Antibody mutants against an archaeal YggU family protein

A methionine at the very start of the chain marks one edge of this site, which runs across neighbouring strands to a glutamate-bearing helix and the loop beyond it. The target is an archaeal ACR protein of the YggU family, possibly a single domain of it, and the binder is an antibody Fv.

Target sequence: MKVNVRVIPNSKKEDIVIDGEKLKIHLKAKAINNEANKSLIELLSEHYNKRKSEIKIVRGLKSRNKVVKIL

Starting design: VH: EVQLQQSGTVLARPGASVKMSCKASGYTFTKNNMHWVKQRPGQGLEWIGTINPSRGWTSYNQKFKGKAKLTAVTSASTAYMEVSSLTNEDSAVYYCTRSNKEKRIFFVYWGQGTSVTVSS VL: DVLMTQTPLSLPVSLGDQASISCRSSQSFFFELLPKFLEWYLQKPGQSPKLLIYKASERASGVPDRFSGSGSGTDFTLKISRVEAEDLGVYYCFQNILAFTFGGGTKLEIK

Modelled complex:
């Protein structure tokens, strides 16, 4: 399954807003980087009750607009 | 045993806010997510949002973003939901419910519900 | 938005009857994974909802084997082989993929 994700960095709080077929995700990380991507995977694994290994960013590793595969 | 004890019935006026509580016992509060579900009288169930007590992140149904605010106080093993700018459409029973992350079940244990009535 | 459509809306039965409740998802692009994320809940009169089935077909602890869940793709069914009085109430399907969505409910009631 592939999900479109919009990441908003530099947020005071982390949250997920489900908007139709996409997710808007606020992260505390200041920039879109490897640490932000790790936080994204952790947050999605918790949200969907999945293992981290079941969550993969398949497009947009360096972009606010990402495609995430959920197994 | 796992128990979720919710705060009592609320009678409120339009435009006010209500903050309700869900006290958890029988498990380590930070190990599982807490969810909130709305049920209007004679109607179905609607997911409001989720809080992770360990990291403090929240997830909202877009319909309720800005209407509901989820918080938790881990030292008190208590989750809270505040519903603001009340209208007749907010009159409902509100449930807290806990997931089981290990079994990948969303709504394993349920509180008894908090009834909110908004009178005009 | 994912719409979960339950039929029938109301299901009158006699005790001992078989009962069958349908749940249909409007979203087809997640259909390969939907069984892994489909749950069934029962809300008895005056009570909180209670988990019956998860992963489309797995019975929760303490749920009698007269309850069975099945289905694939976008179509799922809950069956009760012999209805008992304690089974009366409203049944909800629920999906937890993208848009966490309950079905509209099916009321199981006595004729």
């Amino acid at each position: 399954m592939k999900v479109n994700v919009r990441v908003i960095p530099n947020s005071k709080k982390e949250d997920i807003v489900i908007d139709g077929e996409k997710l808007k995700i606020h992260l505390k990380a200041k920039a879109i980087n490897n640490e932000a991507n790790k936080s994204l995977i952790e947050l999605l694994s918790e949200h969907y009750n999945k293992r981290k290994s079941e969550i993969k960013i398949v497009r947009g590793l360096k972009s606010r607009n990402k495609v995430v595969k959920i197994l | 045993e796992v128990q979720l004890q919710q705060s009592g019935t609320v009678l409120a006026r339009p435009g006010a806010s209500v903050k309700m509580s869900c006290k958890a016992s029988g498990y380590t509060f930070t190990k599982n997510n807490m969810h909130w579900v709305k049920q209007r009288p004679g109607q179905g169930l609607e997911w409001i949002g989720t809080i992770n007590p360990s990291r403090g992140w929240t997830s909202y149904n877009q319909k309720f973003k800005g209407k509901a605010k989820l918080t938790a106080v881990t030292s008190a093993s208590t989750a809270y939901m505040e519903v603001s700018s009340l209208t007749n459409e907010d009159s409902a029973v509100y449930y807290c419910t806990r997931s089981n992350k290990e079994k990948r079940i969303f709504f394993v244990y349920w509180g008894q519900g908090t009834s909110v009535t908004v009178s005009s | 938005d994912v719409l979960m459509t339950q039929t029938p809306l109301s299901l009158p039965v006699s005790l001992g009857d078989q009962a069958s409740i349908s749940c249909r998802s409007s979203q087809s692009f997640f259909f390969e994974l939907l069984p892994k994320f489909l749950e069934w809940y029962l809300q008895k009169p005056g009570q909180s909802p209670k988990l019956l089935i998860y992963k489309a077909s797995e019975r929760a602890s303490g749920v009698p084997d007269r309850f069975s869940g099945s289905g694939s793709g976008t179509d799922f069914t809950l069956k009760i082989s012999r209805v008992e009085a304690e089974d009366l109430g409203v049944y909800y399907c629920f999906q937890n993929i993208l848009a966490f969505t309950f079905g509209g409910g099916t009321k199981l009631e006595i004729k």

Every structure and every effect on binding here is a computational call, with nothing measured. Binder residues carry VH or VL, all others belong to the target, and numbering is sequential along each chain. Each mutant is made from the best design so far and compared with it.

Q: What is the predicted effect on binding of VH Ser59 to Ile, VL Phe29 to Trp and VL Phe100 to Val together?

A: Negative, so the starting design stays. Originally, VH Ser59 lies against Ile16 and hydrogen-bonds to His47, VL Phe29 rests on Glu21, and VL Phe100 covers His47 and Tyr48. The mutant cannot be placed reliably on the target, and no single mutation can be blamed.

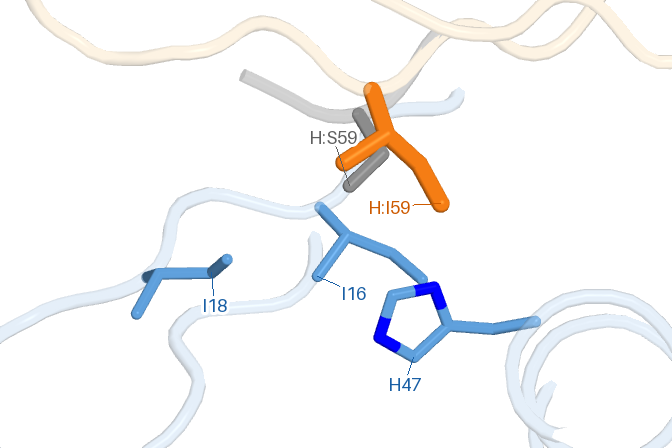
VH Ser59 to Ile near Ile16, Ile18 and His47, with the old side chain gray, the new one orange and target residues blue. Throughout, dashed lines are the polar contacts of just the one model drawn; the text counts only contacts that most of the models share.

Q: Is VH Ser54 to Arg expected to be a neutral change?

A: Yes, about neutral, and it is not kept. Neither side chain makes a lasting target contact from this CDR-H2 position.

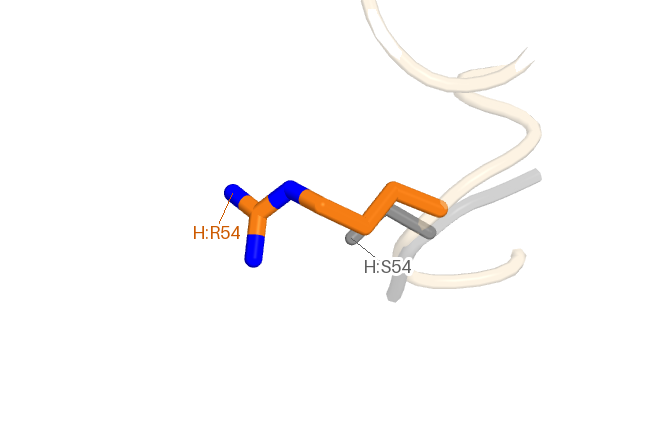
VH Ser54 to Arg, with no target residue close enough to draw.

Q: Is the modelled effect of VL Leu33 to Arg on affinity enhancing, neutral or detrimental?

A: Strongly enhancing, and this becomes the best design so far. The CDR-L1 leucine sits against Met1, whereas arginine only grazes Leu71. Elsewhere, VL Leu98 takes up Met1 and VH Trp47 meets His47, while VH Arg104 leaves Asn49. The fit may have shifted favorably, but arginine's own contact does not explain so large a gain.

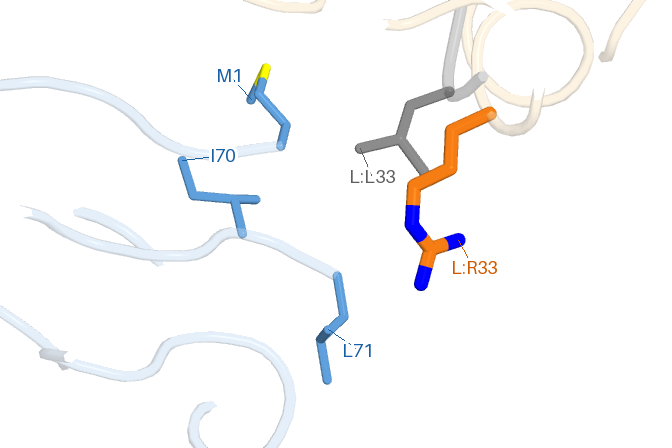
VL Leu33 to Arg beside Met1, Ile70 and Leu71.

Q: True or false: combining VH Ser54 to Arg, VH Arg104 to Gln and VL Arg33 to Asn weakens predicted binding.

A: False, it strengthens it, and all three are carried forward. VH Arg54 now forms salt bridges with Glu42 and Glu46 on the helix. In CDR-H3, VH Arg104 pairs with Glu54 but sits near the like charges of Lys50 and Arg51. Uncharged glutamine hydrogen-bonds to Lys50 and Glu54, plausibly easing that repulsion. VL Asn33 has no stable contact, while VL Phe31 and VL Phe37 settle onto Met1. The credit cannot be divided.

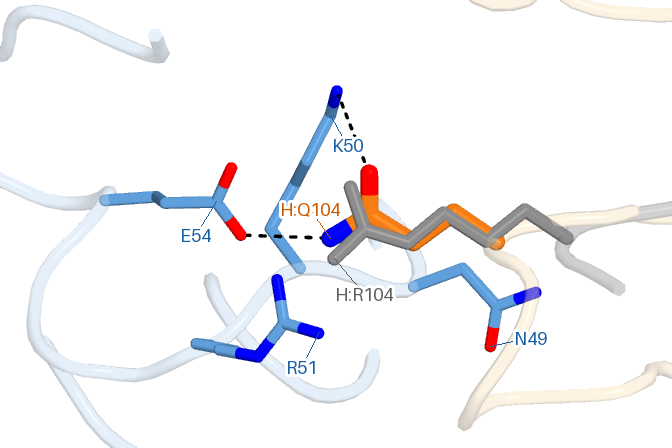
VH Arg104 to Gln beside Asn49, Lys50, Arg51 and Glu54.

Q: What does VH Ser99 to Thr do to computed binding?

A: Little, so serine stays. The extra methyl group turns a glancing contact with Asn49 into packing, but VH Gln104 loses its hydrogen bond to Lys50. The two changes may offset each other.

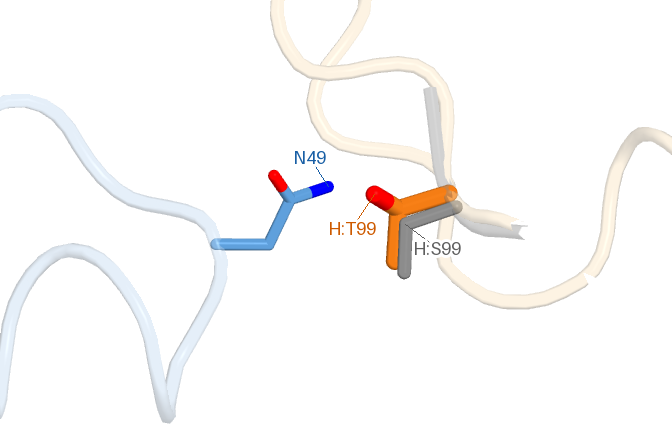
VH Ser99 to Thr next to Asn49.

Q: Is VH Lys101 to Arg neutral as far as predicted binding goes?

A: Yes, roughly, and it is set aside. Lysine only brushes Ser45, Glu46, Asn49 and Lys50. Arginine hydrogen-bonds to Ser45 and the Lys50 backbone and leans on Glu46, yet these added contacts bring no clear benefit.

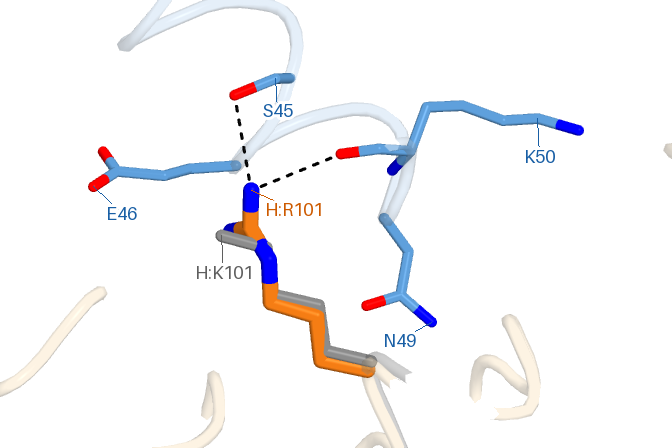
VH Lys101 to Arg among Ser45, Glu46, Asn49 and Lys50.

Q: How would you classify the expected effect of VH Ser59 to His, VH Lys101 to Asn and VH Phe106 to Thr?

A: Strongly detrimental, and all are dropped. No dependable binding mode emerges. VH Ser59 and VH Lys101 make only light contacts beforehand, but VH Phe106 lies against Tyr48 and Asn49. Losing that ring could matter, as could crowding from histidine near Ile16, Ile18 and His47. Neither idea is tested alone.

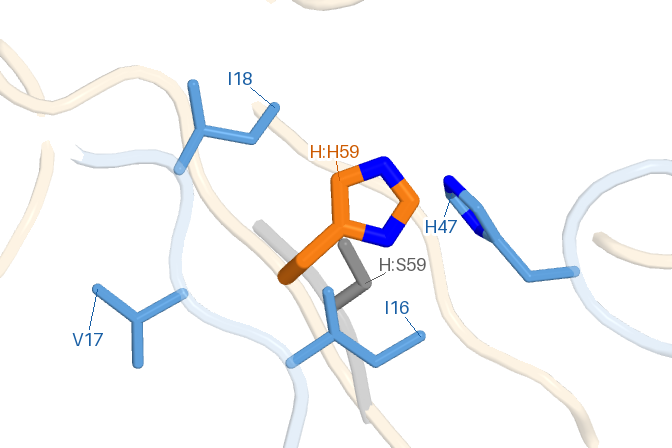
VH Ser59 to His near Ile16, Val17, Ile18 and His47.

Q: True or false: VH Thr58 to Asn, VL Ser28 to Lys and VL Leu98 to Arg make a weaker predicted binder.

A: True, and none is kept. VH position 58 retains its backbone bond to Ile16, and VL position 28 stays clear of the target. In CDR-L3, VL Leu98 nestles against Val3, Glu21 and Leu23. Arginine instead reaches Met1, the Lys2 backbone and the charge of Glu21. That salt bridge may be poor compensation for lost hydrophobic packing, though the other mutations could contribute.

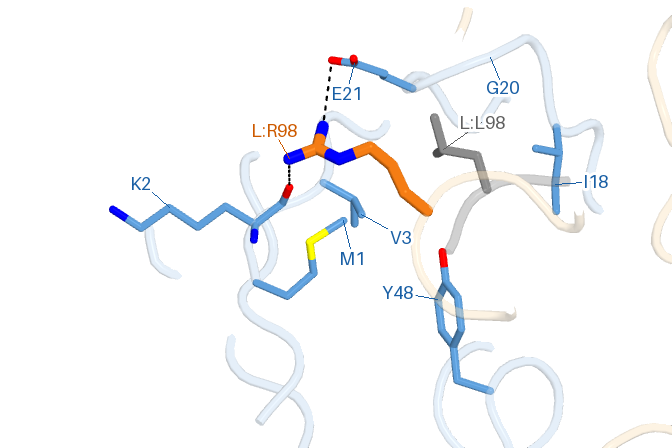
VL Leu98 to Arg near Met1, Lys2, Val3, Glu21 and Tyr48.

Q: What effect is VH Arg54 to Asn predicted to have on binding?

A: Essentially none, and arginine stays. Its salt bridges to Glu42 and Glu46 disappear, and asparagine makes no lasting contact. Neighbouring VH Arg55 picks up Glu46, however, and VH Ser99 bonds to Asn49. The second arginine may be covering for the first.

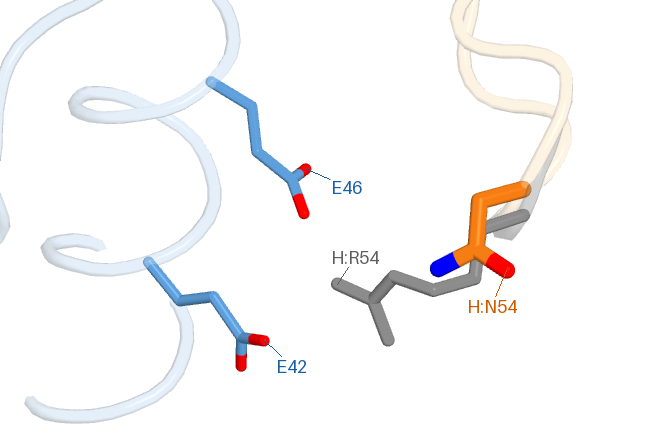
VH Arg54 to Asn opposite Glu42 and Glu46.

Q: Is VH Gln104 to Gly a neutral change in modelled binding?

A: No, it is beneficial, giving a new best design so far. The side-chain bonds to Lys50 and Glu54 give way to a backbone-to-backbone hydrogen bond with Asn49. The VH Glu102 backbone and VH Lys103 also bond to Asn49, and VH Ser59 bonds to the Ile16 backbone. Glycine, small and flexible, probably lets CDR-H3 close around the asparagine.

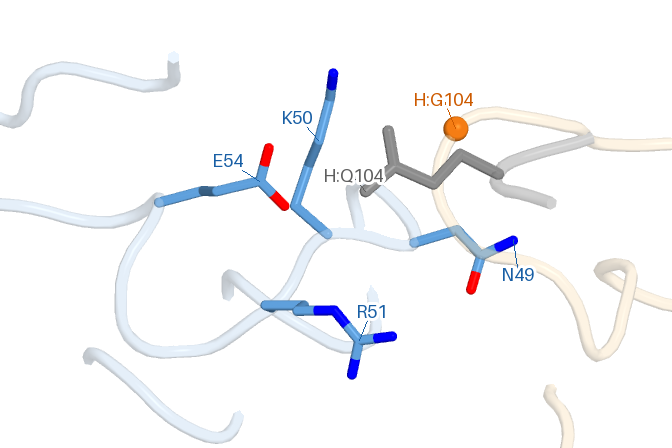
VH Gln104 to Gly beside Asn49, Lys50, Arg51 and Glu54.

Q: Enhancing, neutral or detrimental: what is predicted for VH Lys101 to Arg, VH Gly104 to Gln and VL Ala56 to Gly?

A: Detrimental, so none is adopted. VH Arg101 reaches Ser45 and Glu46 where lysine has no firm contact, and VL position 56 remains off the interface. Glutamine regains Lys50 and Glu54 at the expense of glycine's bond to Asn49, while VH Asn52 lets go of Glu46. Undoing the glycine likely accounts for part of the loss.

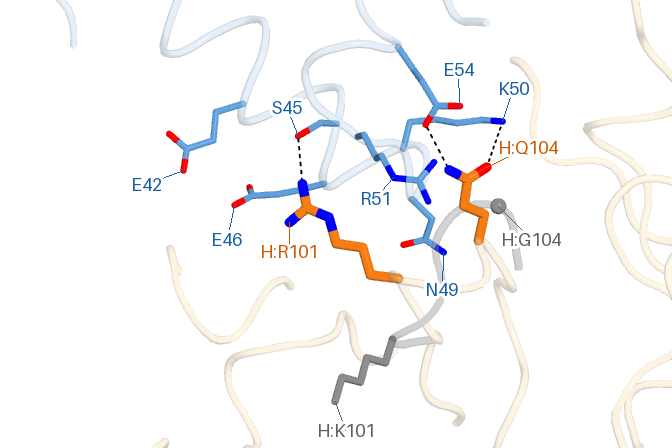
VH Gly104 to Gln and VH Lys101 to Arg near Ser45, Glu46, Asn49, Lys50 and Glu54.

Q: True or false: VH Gly104 to Gln, VL Phe31 to Ser and VL Glu32 to Asp lower the computed affinity.

A: True, by a wide margin, and the mutant is discarded. Glutamine again turns to Lys50 and Glu54, and VH positions 102 to 104 lose their bonds to Asn49. In CDR-L1, serine scarcely reaches Met1, which VL Phe31 covers, and aspartate lacks the backbone bond that VL Glu32 makes to it. Loosening both regions together may explain the size of the drop.

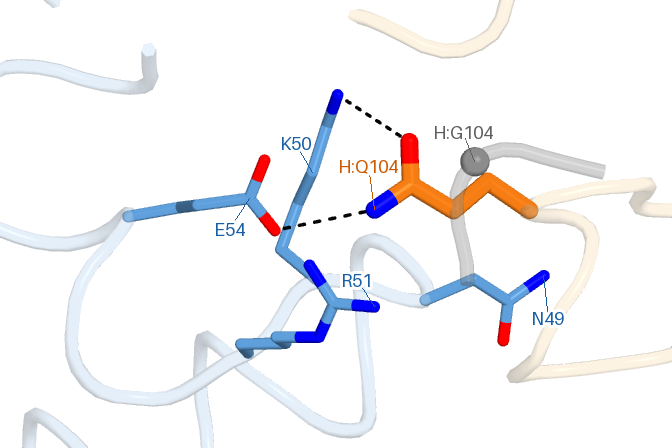
VH Gly104 to Gln facing Asn49, Lys50, Arg51 and Glu54.

Q: With VH Gly104 in place, what is the predicted effect of VH Lys101 to Arg alone?

A: Negative, so lysine remains. Arginine gains a hydrogen bond to Ser45 and lies against Glu46 and Asn49, but VH Asn100, VH Glu102 and VH Lys103 lose their bonds to Asn49. A mutation that was neutral earlier now seems to disturb the loop's closer fit.

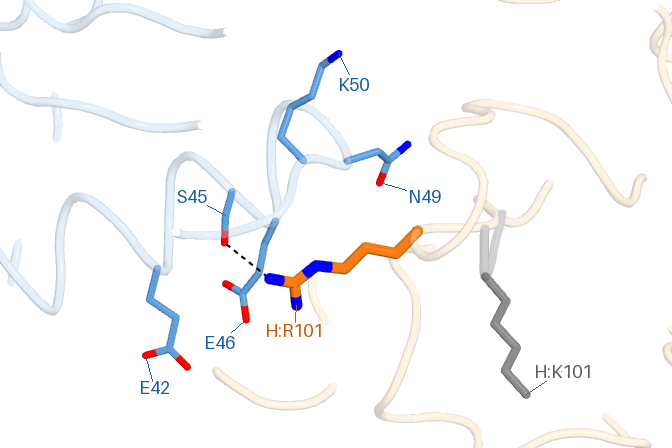
VH Lys101 to Arg near Glu42, Ser45, Glu46, Asn49 and Lys50.

Q: Are VH Arg55 to Lys, VH Trp57 to Asn and VL Phe37 to Gln jointly neutral for expected binding?

A: No, they are highly detrimental and are left behind. Lysine keeps the salt bridge to Glu42 but misses arginine's links to Glu14 and Ser39. VH Trp57 spans Glu14, Ile16, Leu43 and His47, whereas asparagine reaches only Glu14 and Leu43. VL Phe37 contacts Met1, Lys50 and Ile70, while glutamine merely skims Lys50. Small polar groups probably cannot replace these broad rings, though each mutation's share is unknown.

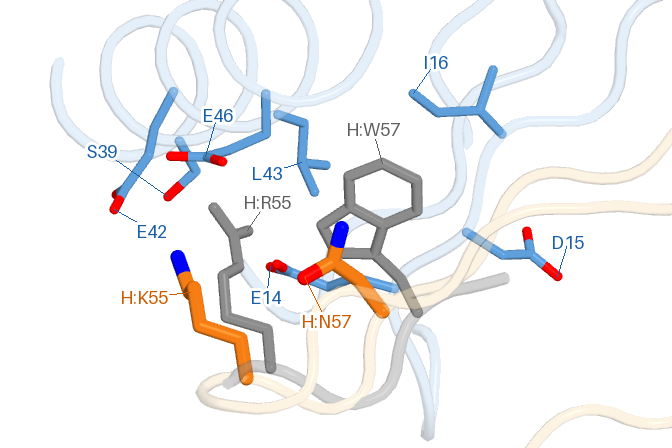
VH Trp57 to Asn and VH Arg55 to Lys near Glu14, Ile16, Ser39, Glu42 and Leu43.

Q: How should the modelled effect of VL Gln27 to Tyr, VL Glu32 to Tyr and VL Phe100 to Gln be classified?

A: Strongly detrimental, and none is retained. VL Tyr27 loses a faint contact with Glu21, while VL Tyr32 preserves the backbone bond to Met1. VL Gln100 swaps ring packing on His47 for a hydrogen bond to its backbone. VH Trp47 also leaves Ile18, and VH Arg54 loses its salt bridges. The missing ring is a plausible but unproven cause.

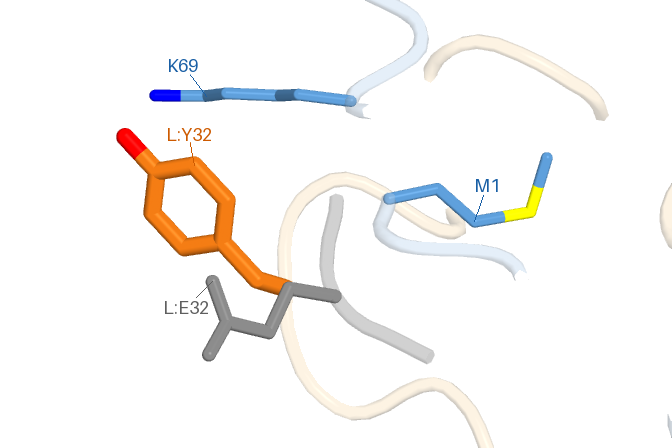
VL Glu32 to Tyr near Met1 and Lys69.

Q: True or false: alongside VH Gly104, VH Ser99 to Thr weakens predicted binding.

A: True, and greatly, so serine stays. Either residue only grazes Asn49, but with threonine present VH Lys103 loses its hold on Asn49 and Lys50. The branched side chain, tolerated earlier, may not fit the rearranged loop. Its own contacts do not explain the drop.

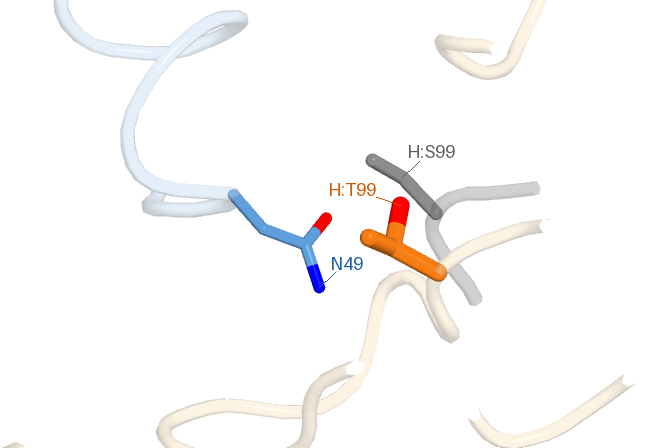
VH Ser99 to Thr beside Asn49.

Q: What is the computed effect of VH Glu102 to Asp, VL Phe37 to Pro and VL Ile97 to His?

A: Negative, and they are not carried forward. Aspartate still bonds to Asn49 through its backbone and adds contact with Arg51. Histidine keeps isoleucine's contacts with Met1 and Tyr48 and also bonds to the Lys2 backbone. Proline retains Met1 but gives up Lys50 and Ile70, while VH Asn100 and VH Lys103 lose bonds to Asn49. These losses may outweigh the additions.

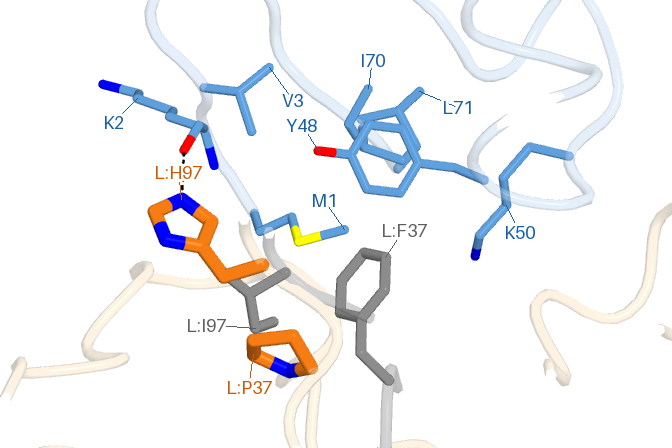
VL Ile97 to His and VL Phe37 to Pro near Met1, Lys2, Tyr48, Lys50 and Ile70.

Q: Is VH Asn33 to Trp predicted to leave binding unchanged?

A: No, it is very detrimental, and asparagine stays. From CDR-H1, tryptophan preserves the hydrogen bond to the Glu46 backbone and adds packing on Glu46 and His47. However, VH Arg54 loses Glu42, and VH Arg55 loses Glu14 and Ser39. The bulky ring probably pushes CDR-H2 out of position.

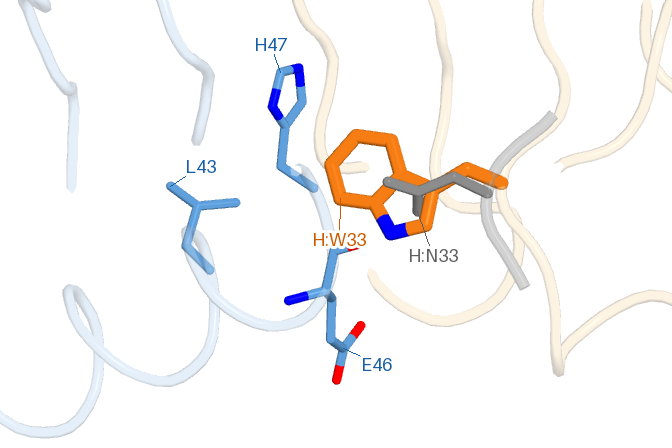
VH Asn33 to Trp against Leu43, Glu46 and His47.

The best design overall carries VH Ser54 to Arg, VH Arg104 to Gly and VL Leu33 to Asn. Its interface is modelled with confidence, and its predicted binding is far better than that of the start.

Final design: VH: EVQLQQSGTVLARPGASVKMSCKASGYTFTKNNMHWVKQRPGQGLEWIGTINPRRGWTSYNQKFKGKAKLTAVTSASTAYMEVSSLTNEDSAVYYCTRSNKEKGIFFVYWGQGTSVTVSS VL: DVLMTQTPLSLPVSLGDQASISCRSSQSFFFENLPKFLEWYLQKPGQSPKLLIYKASERASGVPDRFSGSGSGTDFTLKISRVEAEDLGVYYCFQNILAFTFGGGTKLEIK

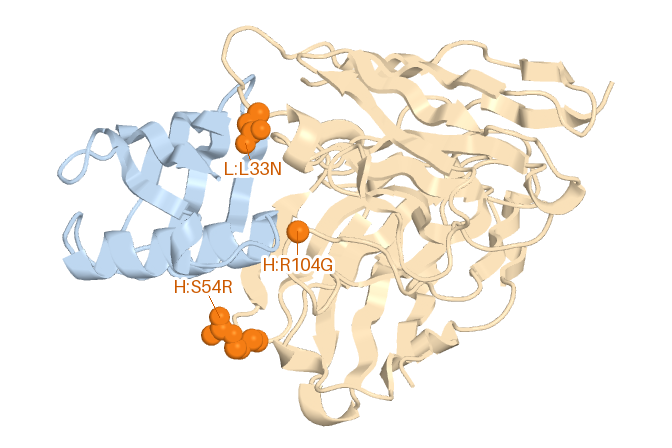
The whole final complex, with the target pale blue, the binder pale orange and side chains that differ from the start as orange spheres.

For this target, the predictions favor a CDR-H3 that wraps Asn49 in hydrogen bonds, mostly from its backbone. Glycine at VH 104 suits that arrangement, and with it serine at VH 99 and lysine at VH 101 fare better than threonine and arginine. The acidic patch of Glu14, Glu42 and Glu46 is met by VH Arg55 and VH Arg54, though the latter appears replaceable. Beside the helix, VH 33 does better as asparagine than as tryptophan.

The favored designs also keep their hydrophobic cover: VH Trp57 over Ile16, Leu43 and His47, VH Phe106 on Tyr48, VL Phe100 on His47, VL Leu98 on Leu23, and VL Phe31 and VL Phe37 around Met1. VH Ser59 stays small beside Ile16. The evidence for these comes from combined mutations, so it is less certain. VL 33 needs no firm target contact and does better without leucine. The predictions argue against trading aromatic packing for small polar groups, and against adding bulk that gains a local contact while displacing its neighbours.